User: The target is a bacterial DUF2958 domain-containing protein, possibly just one domain of it: MKLLTEEIRKLILPLYSTEEVEEKVAVVKFFDPYSSWTWYVIEGEEQENGDYLFFGLVHGFEREYGYFALNELESIDFMGAPRIERDLYFSPTPVSKL

The starting binder is a nanobody: QVQLVESGGGLVQPGGSLRLSCAASGFTIDSFTMGWFRQDPGKEREFVAALNTGLGKTAYADSVKGRFTISRDNAKNTLYLQMNNPKPEDTAVYYCARLFAFLPRYYPSDVQYWGQGTQVTVSS

Where do they meet?

Reply: The site spans target strands carrying Leu53, Val58, Glu64 and Tyr67, helical residues Asn71, Glu72 and Ser75, and loop residues Trp37, Phe61, Glu62 and Ile76. The nanobody's CDR1 faces the helical part, CDR2 lies against Leu53 and Tyr67, and CDR3 covers most of the rest. Numbering is sequential along each chain, not an antibody scheme. Every structure and binding effect here is computed rather than measured.

User: The first round changes the binder with Ala101Ile. What happens?

Reply: Predicted affinity is lower, so the starting design remains the parent sequence. Ala101 in CDR3 grazes the target's Trp39, Val58, Tyr67, Phe68 and Glu72, whereas the isoleucine variant cannot be placed reliably. The space probably suits a methyl group better than a branched side chain.

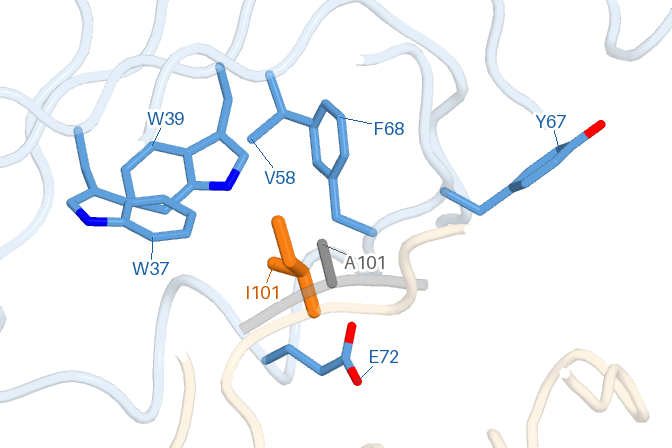
Ala101Ile near the target's Trp39, Val58 and Tyr67, with the old side chain gray, the new one orange and target residues blue. The close-ups each come from a single predicted structure, whose polar contacts are dashed; the description keeps to bonds found in a majority of the models.

User: What about Leu103Arg?

Reply: It is predicted to weaken binding and is dropped. Leu103 in CDR3 rests against the target's Val58, and with arginine the binding geometry becomes uncertain. A long, charged side chain is likely a poor partner for valine.

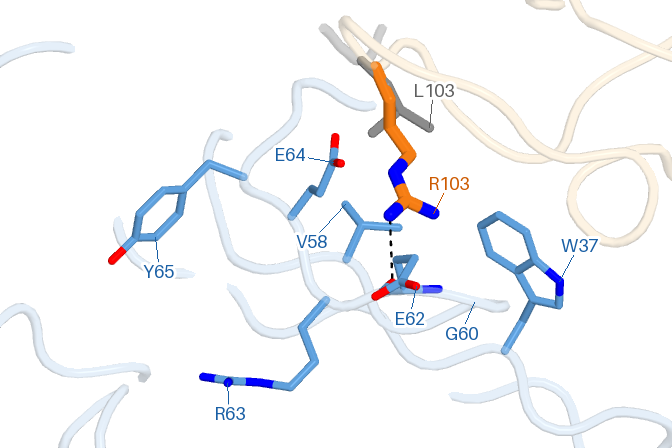
Leu103Arg with the target's Val58, Glu62 and Glu64.

User: How does Thr33Lys fare?

Reply: Predicted affinity is much lower, and threonine stays. Thr33 in CDR1 hydrogen bonds to the target's Glu72 through both backbone and side chain. Lysine might seem a natural match for glutamate, but no dependable complex emerges, perhaps because it is too long for such a close pairing.

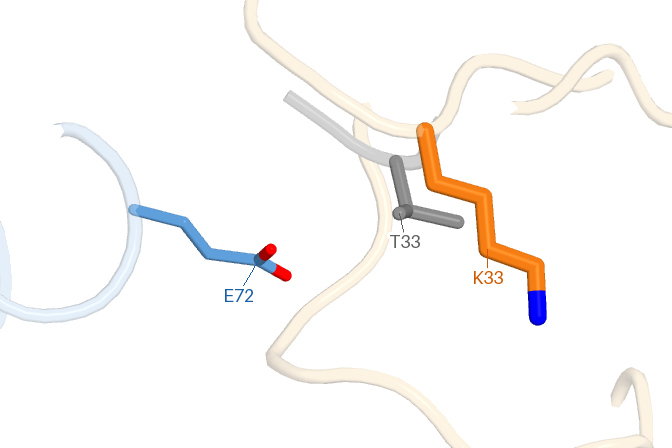
Thr33Lys beside the target's Glu72.

User: And Phe100Leu?

Reply: This is computed to be favorable and enters the parent sequence. Both side chains at this CDR3 position lie against the target's Trp37 and Ile76. The smaller, more flexible leucine may fit between them more comfortably, though the unchanged contacts do not establish that.

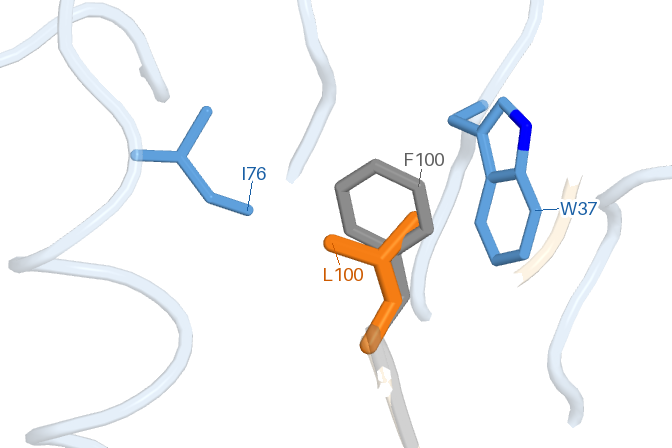
Phe100Leu with the target's Trp37 and Ile76.

User: What does Tyr107Asp do?

Reply: It is predicted to impair binding, so it is discarded. Tyr107 in CDR3 leans on the target's Phe61 and Glu62 and hydrogen bonds to the latter. Aspartate keeps only the Phe61 contact, and the lost ring and hydroxyl plausibly account for the cost.

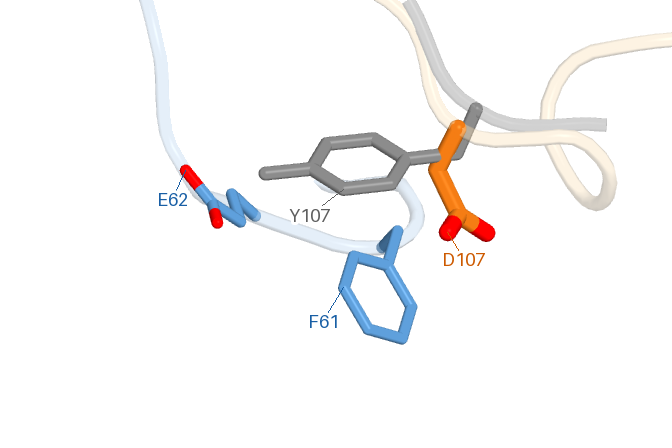
Tyr107Asp with the target's Phe61 and Glu62.

User: What follows from Asp110Leu?

Reply: The change is computed to be strongly unfavorable and is left out. Asp110 in CDR3 touches the target's Trp37. Leucine looks a reasonable neighbor for tryptophan, yet the model no longer settles on a binding mode. Aspartate may help shape the loop, which its target contact alone would not reveal.

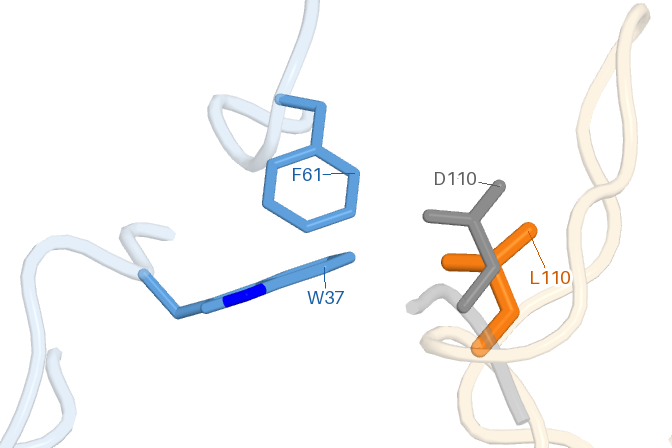
Asp110Leu near the target's Trp37 and Phe61.

User: What is the effect of Phe102Gly?

Reply: Predicted affinity falls sharply, so phenylalanine remains. Phe102 in CDR3 stacks its side chain against the target's Tyr67, and their backbones hydrogen bond. The glycine variant has no trustworthy placement, presumably because it removes the ring and loosens the backbone making that bond.

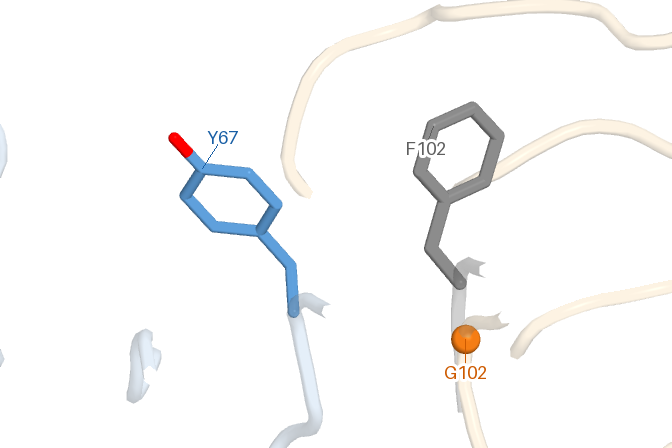
Phe102Gly beside the target's Tyr67.

User: How about Met34Leu?

Reply: It is predicted to strengthen binding and joins the parent sequence. Neither residue at this CDR1 position makes lasting contact with the target, so contacts do not explain the gain. Leucine might support the loop from within the nanobody.

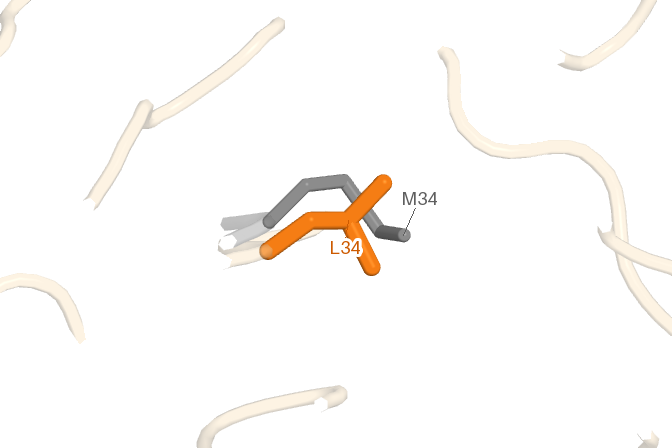
Met34Leu, with no target residue close enough to be drawn.

User: What does Leu103Arg do in this updated parent sequence?

Reply: Here it is predicted to impair binding severely and is again dropped. Leucine's contact with the target's Val58 once more gives way to an uncertain complex. Acidic target residues nearby, Glu62 and Glu64, seem not to compensate.

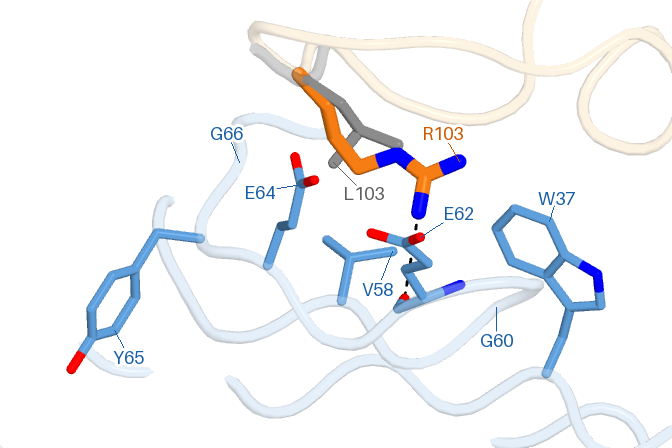
Leu103Arg with the target's Val58, Glu62, Glu64 and Gly66.

User: And the reversal, Leu100Phe?

Reply: Predicted affinity is lower, so leucine stays. Both residues reach the target's Trp37 and Ile76, but in this parent sequence Leu100 also makes a backbone hydrogen bond to the target's Trp39, which phenylalanine lacks. The ring may hold the loop slightly out of position.

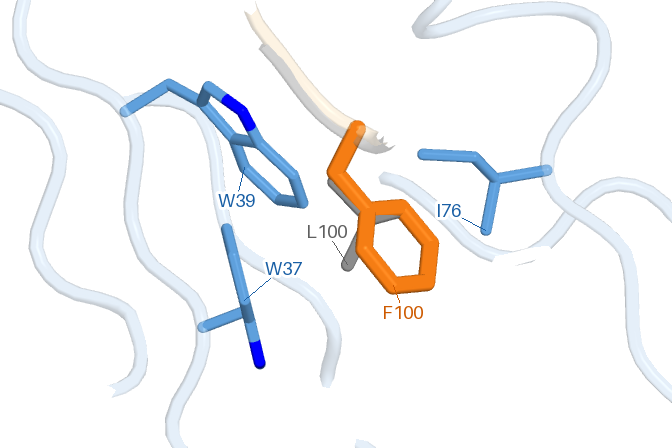
Leu100Phe with the target's Trp37, Trp39 and Ile76.

User: What comes of Asp110Trp?

Reply: It is computed to be unfavorable and is not kept. Tryptophan retains the contact with the target's Trp37 and adds Phe61. However, the binder's Tyr107 loses its hold on the target's Glu62, and the binder's Ser31 loses a hydrogen bond to the target's Asn49. As with leucine, replacing the small polar residue may disturb the loop.

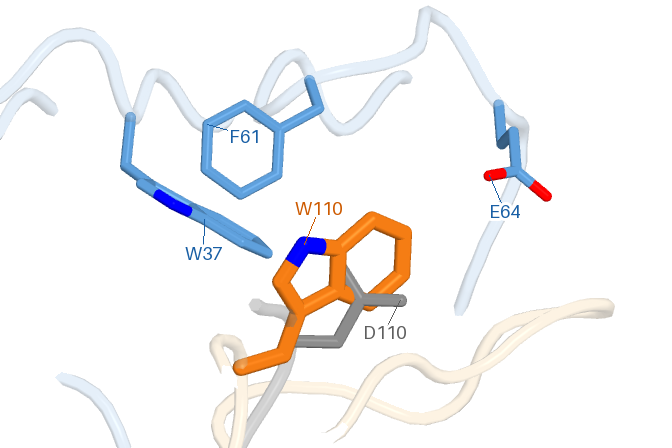
Asp110Trp near the target's Trp37, Phe61 and Glu64.

User: How does Lys57Tyr compare?

Reply: Predicted affinity is about the same, and the parent sequence keeps lysine. Either residue at this CDR2 position lies against the target's Tyr67. Tyrosine adds a hydrogen bond to the target's Tyr16, which perhaps only replaces bonds to water.

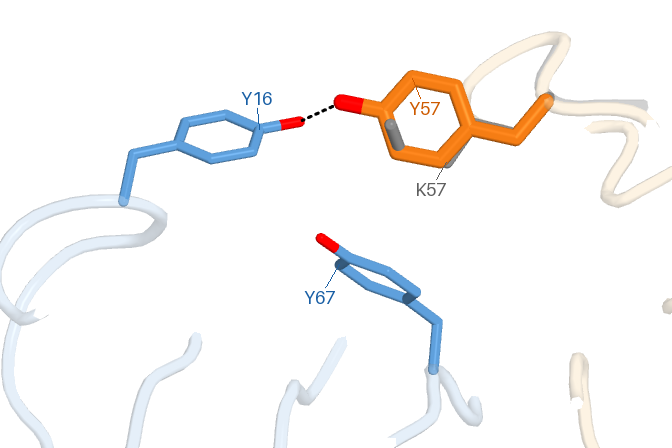
Lys57Tyr with the target's Tyr16 and Tyr67.

User: What about Leu103Phe?

Reply: This is predicted to weaken binding and is set aside. The ring extends beyond the target's Val58 to Glu64, Tyr65 and Gly66, and the binder's Ser109 gains contact with the target's Phe61. But the target's Glu64 loses its contact with the binder's Pro104 and its salt bridge with Arg105, and now lies near the binder's like-charged Asp110. Extra bulk seems to displace useful neighbors.

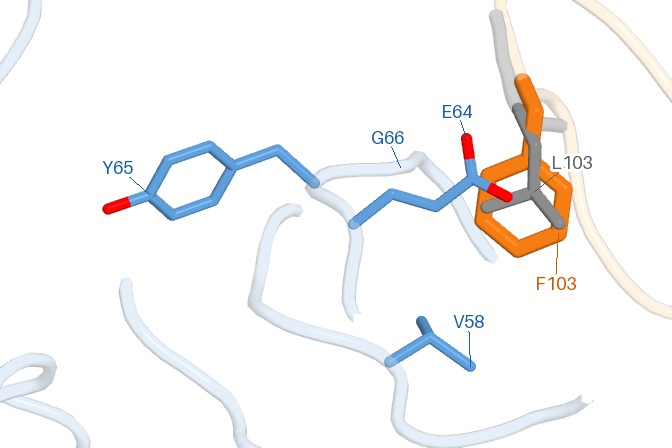
Leu103Phe with the target's Val58, Glu64, Tyr65 and Gly66.

User: And Arg98Trp?

Reply: The change is computed to be roughly neutral, so arginine stays. Arg98 in CDR3 hydrogen bonds to the target's Ser75, while tryptophan rests on Glu72 and Ser75. Other CDR3 residues gain contact with the target's Trp39, Glu64 and Ile76, but the binder's Thr33 loses its side-chain bond to the target's Glu72, and Lys57 leaves the target's Tyr67. Gains and losses appear to cancel.

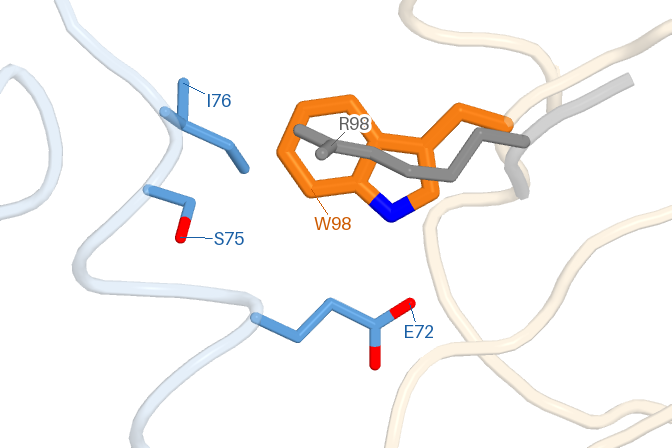
Arg98Trp with the target's Glu72, Ser75 and Ile76.

User: What happens with Gly54Leu?

Reply: Predicted affinity is higher, and the change is carried forward. Gly54 in CDR2 only brushes the target's Gln47, whereas leucine fits against Gln47 and Leu53. The binder's Asp30 also gains a backbone hydrogen bond to the target's Asn49. The new side chain probably covers surface that glycine leaves exposed.

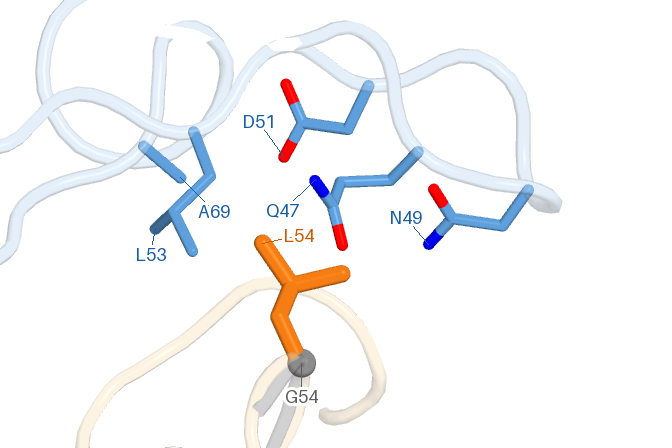
Gly54Leu with the target's Gln47, Asn49 and Leu53.

User: What does Asn52Leu bring?

Reply: It is predicted to improve binding and becomes part of the parent sequence. Asn52 in CDR2 hardly reaches the target's Leu53 and Tyr67, while leucine nestles against both. A nonpolar side chain likely suits this patch better than an amide, enough to outweigh losing the bond between the binder's Asp30 and the target's Asn49.

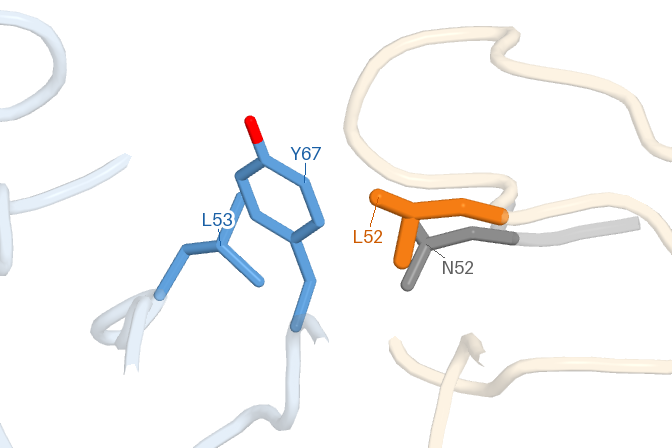
Asn52Leu with the target's Leu53 and Tyr67.

User: How does Gln112Leu turn out?

Reply: Predicted affinity is essentially unchanged, and glutamine is retained. Gln112 in CDR3 hydrogen bonds to the backbone of the target's Ser75. Leucine gives that up and just skims Ile76, while the binder's Leu100 gains contact with the target's Trp39, apparently an even trade.

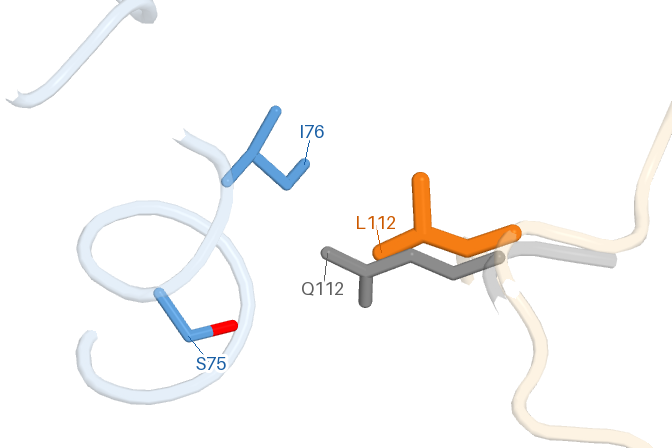
Gln112Leu with the target's Ser75 and Ile76.

User: What about Tyr107Lys?

Reply: It is predicted to weaken binding greatly, so tyrosine stays. Lysine forms a salt bridge with the target's Glu62 but gives up tyrosine's close fit against Phe61 and Glu62. Contact with the target's Glu64 also shifts from the binder's Pro104 to Leu103. Taken with aspartate, this suggests that neither charge substitutes for the phenol ring.

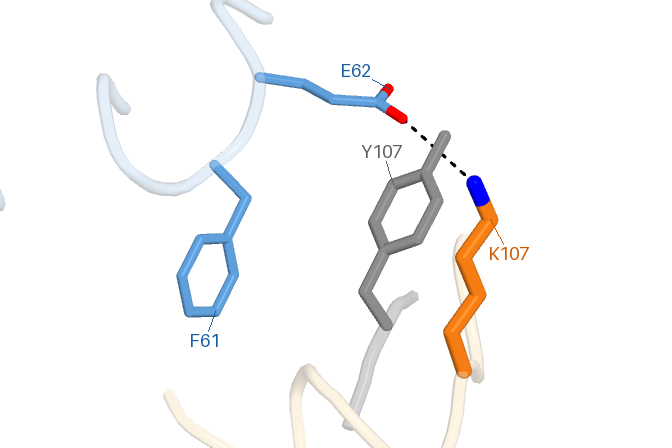
Tyr107Lys with the target's Phe61 and Glu62.

User: And Leu54Ile?

Reply: Predicted affinity barely moves, and the parent sequence keeps leucine. Isoleucine meets the same target residues, Gln47 and Leu53, and the binder's Asp30 regains its backbone bond to the target's Asn49. Either branching pattern seems to fill the space.

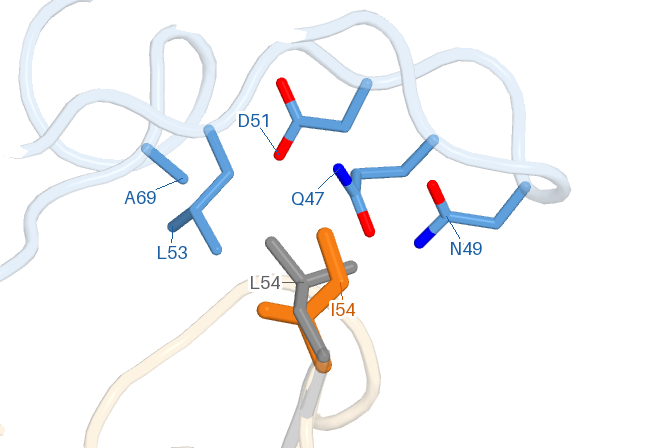
Leu54Ile with the target's Gln47, Asn49 and Leu53.

User: Which design is best overall?

Reply: It carries Met34Leu + Asn52Leu + Gly54Leu + Phe100Leu. Its predicted affinity is much higher than the starting design's, and its interface is modelled with confidence.

Its sequence is: QVQLVESGGGLVQPGGSLRLSCAASGFTIDSFTLGWFRQDPGKEREFVAALLTLLGKTAYADSVKGRFTISRDNAKNTLYLQMNNPKPEDTAVYYCARLLAFLPRYYPSDVQYWGQGTQVTVSS

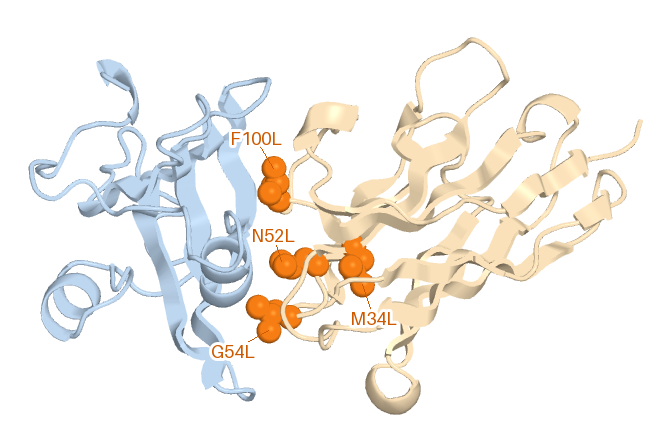
The final complex, with the target pale blue, the binder pale orange and side chains that differ from the start as orange spheres.

User: What does this target want from a binder?

Reply: The predictions favor aliphatic side chains in CDR2 over the target's Leu53, with leucine at binder position 52 and leucine or isoleucine at 54, alongside Leu55. In CDR3 they favor leucine at 100 against the target's Trp37 and Ile76, a small residue at 101, phenylalanine at 102 against the target's Tyr67, and leucine at 103 against the target's Val58. Leucine is also preferred at 34, away from the interface.

Around these, the favored design pairs Thr33 with the target's Glu72, Arg105 with the target's Glu62 and Glu64, and Tyr107 with the target's Phe61 and Glu62, and it keeps the small, polar Asp110. Binder positions 57, 98 and 112 tolerate the alternatives tried.

The predictions argue against extra bulk at 100, 101 and 103, glycine at 102, and hydrophobic replacements at 110. They also discourage placing positive charges at 33, 103 or 107 merely because target glutamates are close. Filling loosely covered nonpolar surface is favored, provided the neighboring contacts largely survive.